Client: My target is a bacterial valyl-tRNA synthetase tRNA-binding arm domain-containing protein, possibly just one domain of it: MPTGSPKQKVEELLGRRDAIKGEIKRAQAEYEKFSAQNLSVEVREAKADIARLQQRLQQIETALAKLKKYW

The starting binder is a nanobody: EVQLVESGGGLVRAGGSLRLSCAASLRGYDLNNVIFGWFRQDPGKEREFVAAILWDSPVTSYPDSVKGRFTISKDNARNAVYLQMNNLKPEDTAVYYCAVLARRPGSRSVSRYWGQGTQVTVSS

The two are predicted to dock like this:
Amino acid sequence: MPTGSPKQKVEELLGRRDAIKGEIKRAQAEYEKFSAQNLSVEVREAKADIARLQQRLQQIETALAKLKKYW
Amino acid sequence: EVQLVESGGGLVRAGGSLRLSCAASLRGYDLNNVIFGWFRQDPGKEREFVAAILWDSPVTSYPDSVKGRFTISKDNARNAVYLQMNNLKPEDTAVYYCAVLARRPGSRSVSRYWGQGTQVTVSS
């Protein structure tokens, strides 16, 4: 359900931002681990995951910067 | 405790430039989830959005009315946010307010705070 007050929308987006930032941190740690072990397939997959998560993070941050209705 | 203090307002001729500053104190707040904004208000009108910036990300936002002329920026070491205003027009005359959205650590609830404003006057 995509409905909610402007305040609730900001709070939801910040919560999703927190979660995605945590996912990125974990994926970066996995990338470093796999890279040190020369696990090339796992490195490539971790890179793809980080890129996907960074794109989602940018979308959330752009939405947050445009949420002027709550202000 | 939140304190926002704007400065840098004044009188300038059309076509000129000003740089506004907002000194922020956000004691007890989560600095990773802070969004700063600049707003402006003419007497008798609603506050108008001018710019926003995320504190720990390069993401910014502007309305079309100021895009290309105004730039929001930050200095994390000084806990300051700036608004560079170029090619100023008489229509930019207003009181400019710094604003912030922030949360306490561990809380999902967002709070909104405003500064007291700084006057910008652009003469023809």

How does it sit on the target?

Consultant: All structures and outcomes here are computed, with no experimental support. Numbering is sequential along each chain, without an antibody scheme. The binder's CDR1 meets target L14, R17 and D18, while CDR2 lies against the helix bearing E61 and A65. CDR3 reaches from target K7 and E11 to the terminal Y70 and W71. Binder I35, F39, A99, L101, R112 and W114 surround that tryptophan. We compare each variant with the parent sequence, meaning the best design so far.

Client: Is binding impaired by L101→K?

Consultant: In CDR3, L101 rests against target Y70 and W71. Yes, predicted binding is impaired. Lysine touches target V10 and W71 and hydrogen-bonds to the Y70 backbone, but binder V110 and R112 each lose a contact with Y70. A charge probably suits this nonpolar patch poorly.

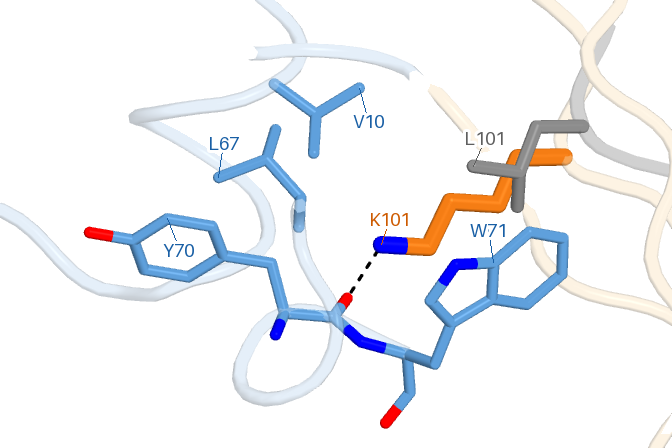
L101→K beside target V10, Y70 and W71, with the old side chain gray, the new one orange and target residues blue. These views use one predicted model apiece and draw its polar contacts as dashes; the text goes by what most predictions agree on, which may be fewer bonds.

Client: How do L54→E and S57→F together alter recognition?

Consultant: In CDR2, L54 lies against target E61 and A65, and S57 hydrogen-bonds to that glutamate. Predicted recognition worsens greatly, with no reliable placement of the binder. Charge repulsion or the loss of the serine hydroxyl could each contribute.

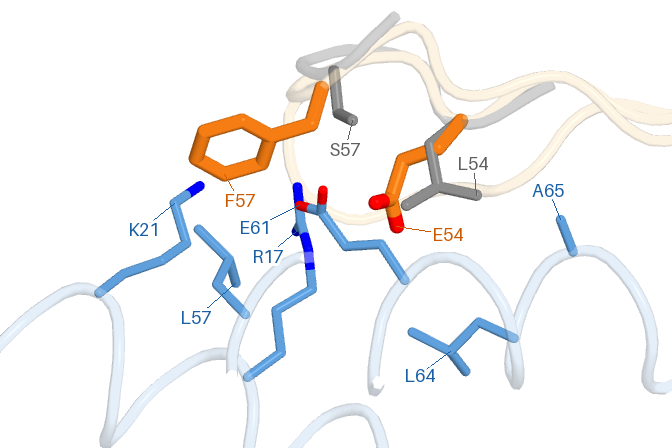
L54→E and S57→F, laid onto the earlier pose, near target E61 and A65.

Client: How would V59→T with S109→R change the interaction?

Consultant: V59 in CDR2 touches target E61, and S109 in CDR3 hydrogen-bonds to target K7. Predicted binding hardly changes, so the parent sequence stays. Threonine adds a hydrogen bond to target Q58 and arginine a salt bridge to E11. Lost packing elsewhere, and binder R104 approaching the positive target K7, may cancel those gains.

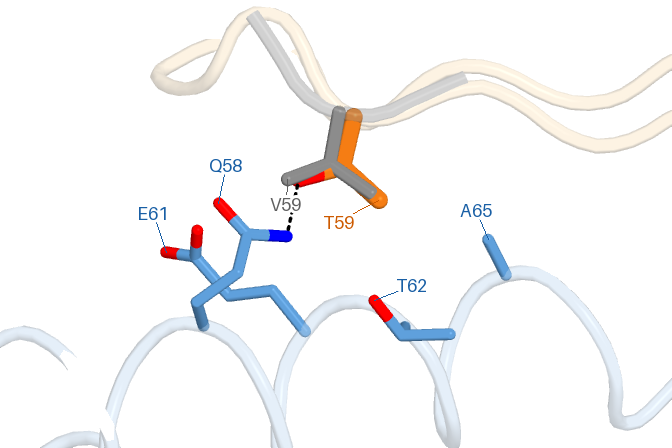
V59→T near target Q58 and E61.

Client: Imagine a variant differing only by V110→E. How would its affinity compare?

Consultant: V110 in CDR3 nestles against target V10, E11 and Y70, and its backbone hydrogen-bonds to E11. Expected affinity is far lower, and no dependable binding arrangement emerges. The mutation likely spoils nonpolar packing while putting one acid beside another.

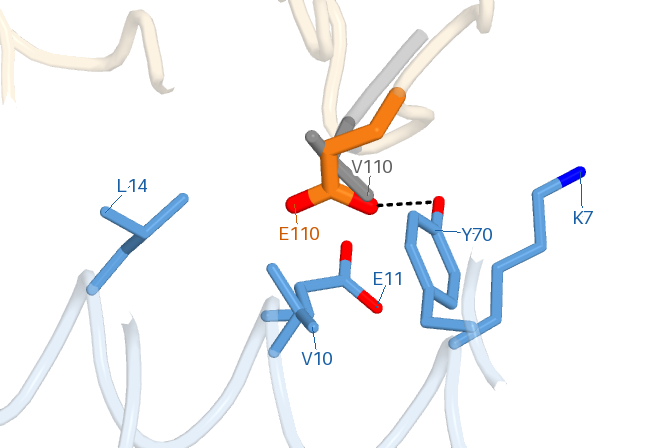
V110→E near target V10, E11 and Y70.

Client: Is a variant with L54→F and R103→P a tighter or looser binder?

Consultant: L54 contacts target E61 and A65, while R103 in CDR3 leans on target L14 and forms a salt bridge with D18. The prediction is looser, with the binder's position uncertain. Proline cannot make that bridge and may distort the loop, though this pair doesn't separate the two mutations.

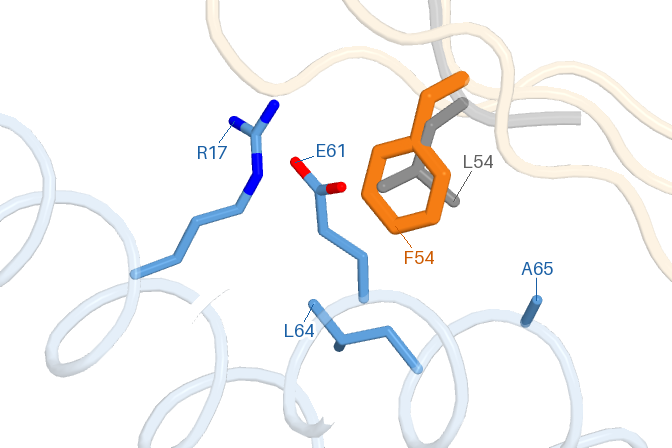
L54→F near target R17, E61, L64 and A65.

Client: Does A99→L impair binding?

Consultant: A99 in CDR3 touches target W71. No, predicted binding is preserved. Leucine finds no lasting target contact, and binder V110 loses its packing against Y70. The extra bulk seems to offer nothing, and alanine stays.

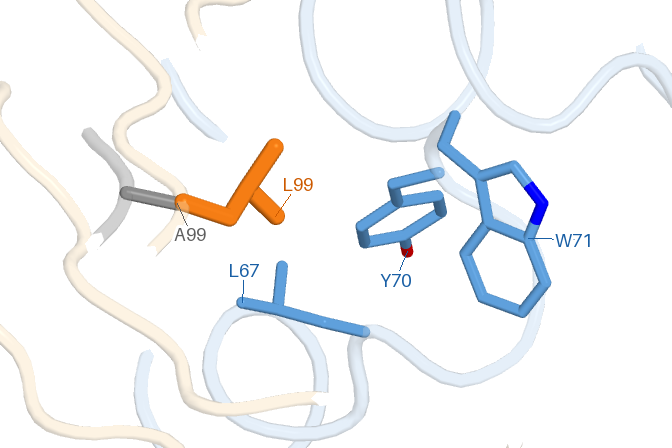
A99→L near target L67, Y70 and W71.

Client: How does S61→E alter the way the binder recognises the target?

Consultant: S61 in CDR2 sits against target A65. Predicted recognition improves, and this becomes the parent sequence. Glutamate keeps that contact and reaches target K66, whose positive charge probably favors an acid nearby. Both chains now have an E61.

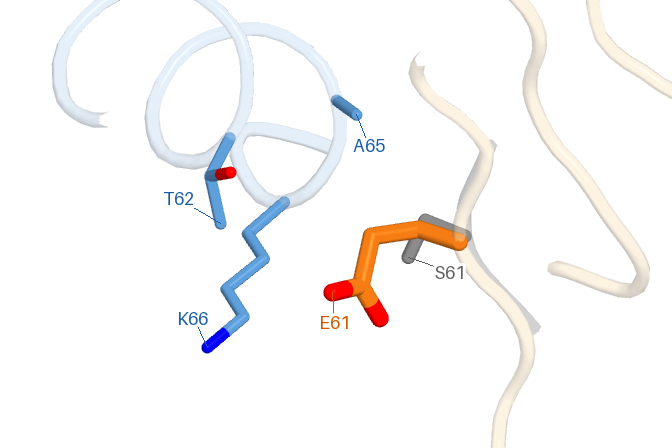
Binder S61→E near target A65 and K66.

Client: How would L54→F alone change the interaction?

Consultant: The leucine still contacts target E61 and A65. Modelled binding is about the same, so we keep leucine. Phenylalanine lies against target R17, E61 and L64, apparently an acceptable nonpolar substitute. That points toward R103→P as the earlier problem, although the parent sequence has since changed.

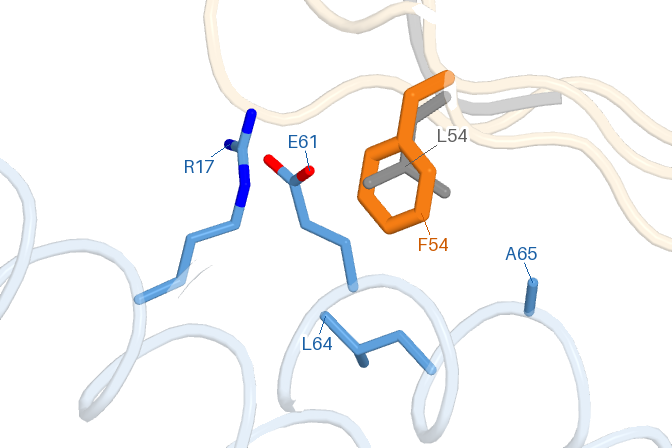
L54→F near target R17, E61, L64 and A65.

Client: Imagine combining binder N33→I, E61→S and S109→R. How would affinity compare?

Consultant: N33 in CDR1 touches target L14 and hydrogen-bonds to R17 and D18. Binder E61 contacts target A65 and K66, and S109 has target K7 as its original partner. Predicted affinity is lower. Isoleucine makes no stable contact, serine reaches A65 but not K66, and arginine only grazes target E11. Undoing the helpful glutamate probably contributes, and binder N32 and D56 also lose their bonds to target R17.

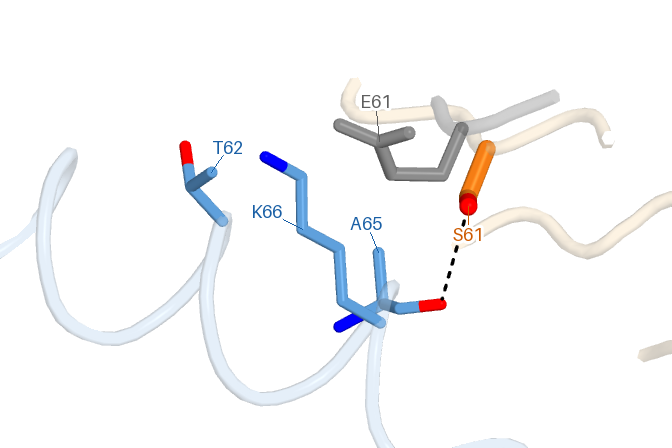
Binder E61→S near target A65 and K66.

Client: With D56→W and L101→I, is the binder tighter or looser?

Consultant: D56 in CDR2 forms salt bridges with target R17 and K21, and L101 currently touches target V10, Y70 and W71. It is predicted to be tighter, and both mutations join the parent sequence. Tryptophan spreads across target L14, R17 and L64 and hydrogen-bonds to target E61, while isoleucine retains Y70 and W71. Covering nonpolar surface across the helices may outweigh the lost salt bridges, but neither mutation can be credited alone.

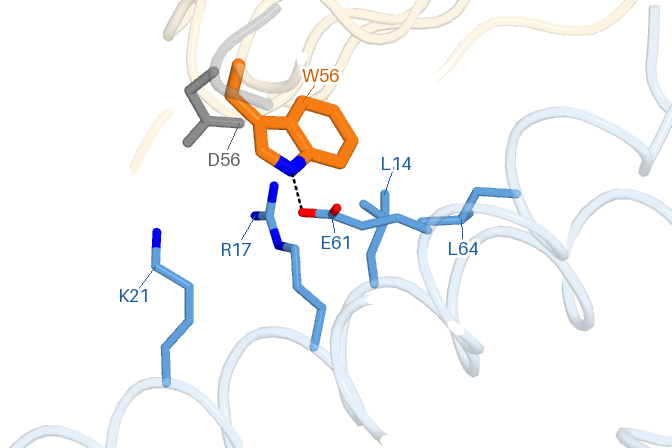
D56→W near target L14, R17, K21, E61 and L64.

Client: Is binding impaired by S109→R on its own?

Consultant: S109 now hydrogen-bonds to target E11. Yes, the prediction is weaker binding. Arginine rests against E11 without a salt bridge, binder W56 loses target L14, and binder V110 loses a backbone hydrogen bond to Y70. Opposite charges apparently need suitable geometry too: the earlier variant with V59→T forms that bridge and only breaks even.

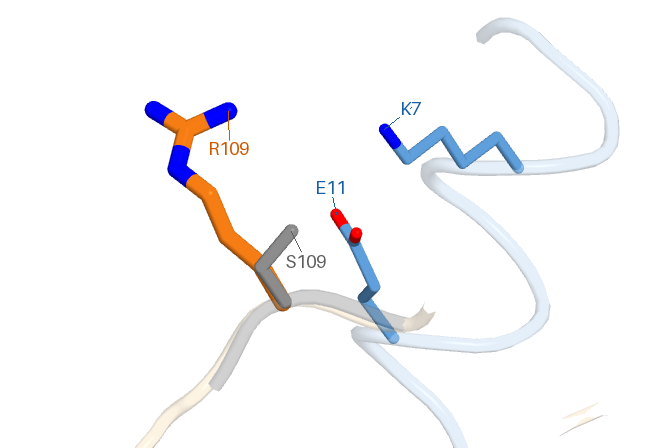
S109→R near target K7 and E11.

Client: What do A99→R and I101→W do to recognition?

Consultant: Both original residues touch target W71, and I101 also meets Y70. Computed recognition is far worse. The replacements still contact W71, and tryptophan trades Y70 for target P6 and V10, but binder L54, S109 and V110 each lose a contact. Two large side chains may crowd this site and shift the binder.

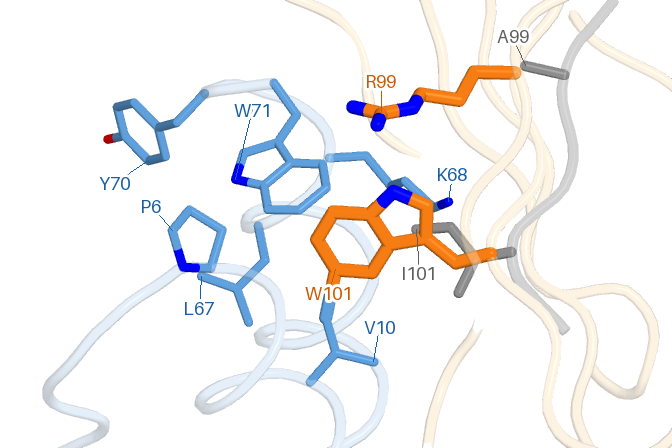
I101→W and A99→R near target P6, V10, Y70 and W71.

Client: How would L54→F with I101→Q change the interaction?

Consultant: L54 meets target E61 and A65, and I101 meets target Y70 and W71. The pair is expected to weaken it severely, leaving no trustworthy bound arrangement. Polar glutamine beside those rings is the likelier cause, given the earlier tolerance of phenylalanine, though that ring might fit differently with binder W56 present.

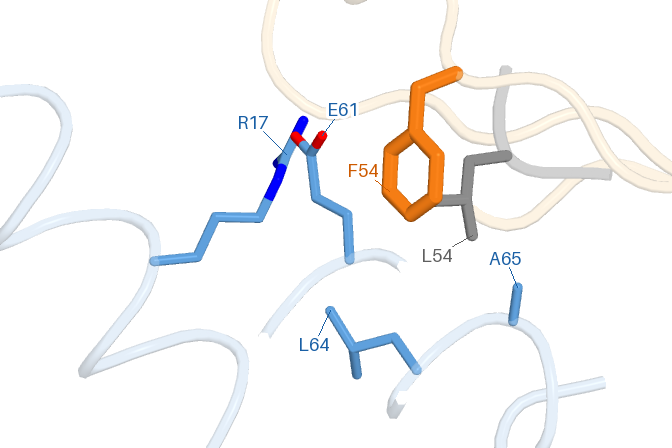
L54→F near target R17, E61, L64 and A65.

Client: Suppose a variant carries N32→M, R108→W and R112→S. How would its affinity compare?

Consultant: In CDR1, the N32 backbone hydrogen-bonds to target R17. In CDR3, R108 brushes target E11, while R112 lies against Y70 and W71 and bonds to the Y70 backbone. Expected affinity is lower. Methionine keeps the backbone bond, tryptophan contacts E11, and serine holds Y70 but loses W71. Shortening binder residue 112 may matter, but the contacts don't settle the cause.

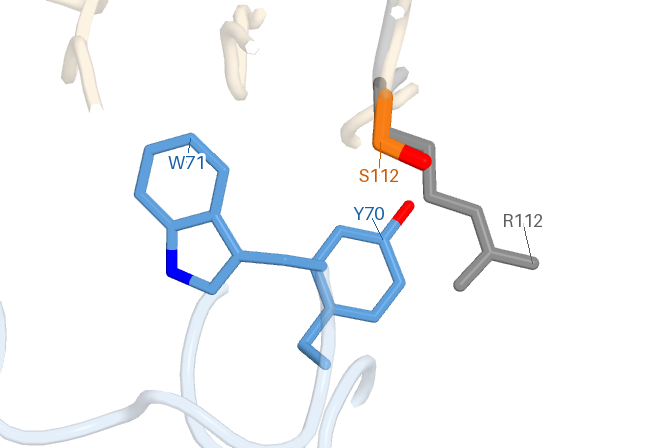
R112→S near target Y70 and W71.

Client: Is a variant with N33→S, V34→A and A52→L tighter or looser than the parent sequence?

Consultant: In CDR1, N33 hydrogen-bonds to target R17 and V34 has no consistent target contact. A52 in CDR2 just reaches target A65. Predicted binding is tighter, and all three are carried forward. Leucine packs against target A65 and W71, serine skims L14 and R17, and alanine stays out of steady contact. Binder E61 also gains a salt bridge with target K66. Leucine filling space beside W71 is a plausible explanation, but no variant isolates it.

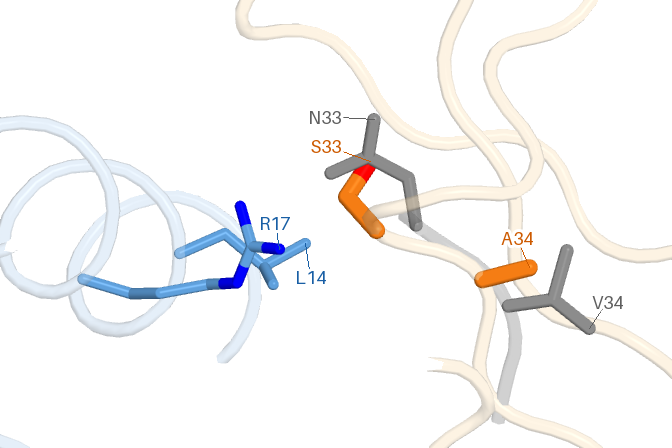
N33→S and V34→A near target L14 and R17.

Client: Do L54→V and R108→K impair binding?

Consultant: L54 now rests on target E61, and R108 lightly touches target E11 and G15. Yes, modelled binding is impaired, despite some added packing elsewhere. Valine only grazes target E61 and A65, and lysine remains marginal at E11. Valine may be too short, though the lysine could contribute.

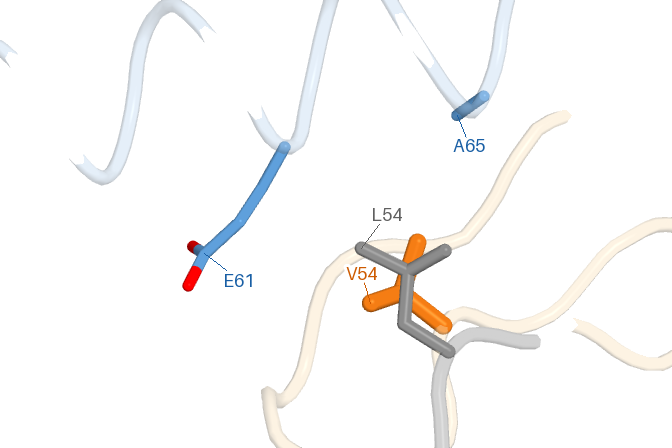
L54→V near target E61 and A65.

Client: How does L54→E alone alter recognition?

Consultant: Again, the leucine lies against target E61. Predicted recognition worsens sharply, and the binder has no convincing placement. Repulsion between the two glutamates is the likely reason, and it may also explain the earlier result with S57→F.

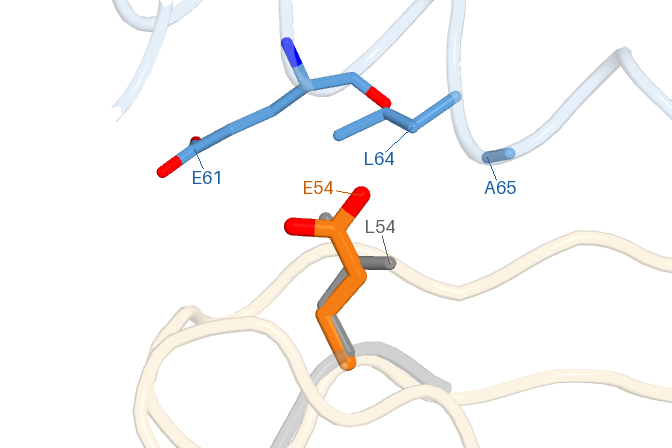
L54→E, laid onto the earlier pose, near target E61, L64 and A65.

Client: Which design comes out best overall?

Consultant: The one carrying N33→S, V34→A, A52→L, D56→W, S61→E and L101→I. It is predicted to bind far better than the start, with a confidently modelled interface: EVQLVESGGGLVRAGGSLRLSCAASLRGYDLNSAIFGWFRQDPGKEREFVALILWWSPVTEYPDSVKGRFTISKDNARNAVYLQMNNLKPEDTAVYYCAVIARRPGSRSVSRYWGQGTQVTVSS

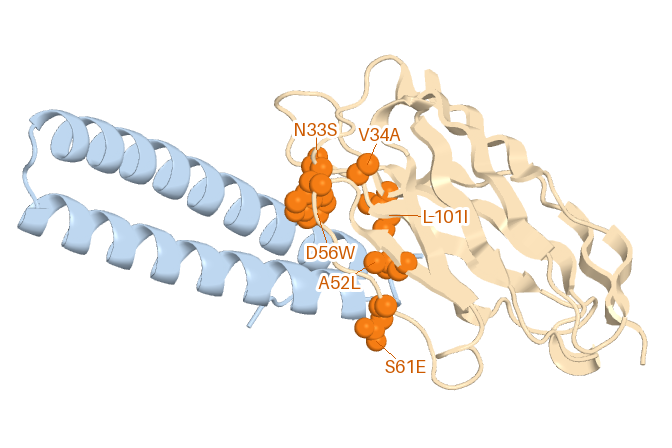
The final complex, with the target pale blue, the binder pale orange and side chains that differ from the start as orange spheres.

Client: What does this target want from a binder?

Consultant: The predictions favor a nonpolar enclosure for target W71, built from binder I35, F39, L52, A99, I101 and W114. Leucine or isoleucine suits position 101, and valine suits 110, beside target E11 and Y70. Along the helices, they favor leucine at binder 54, with phenylalanine tolerated in one setting, and glutamate at binder 61, facing target K66. The best design also spans target L14 and L64 with W56, and keeps binder R103 paired with target D18 and R112 against Y70. Support for L52, W56 and I101 comes only from combined mutations.

The predictions argue against glutamate at binder 54 or 110, where it would face a target acid, and against lysine at 101 or arginine at 109. With less certainty, they also disfavor proline at 103, valine at 54, glutamine at 101, and bulky side chains at 99 and 101 together.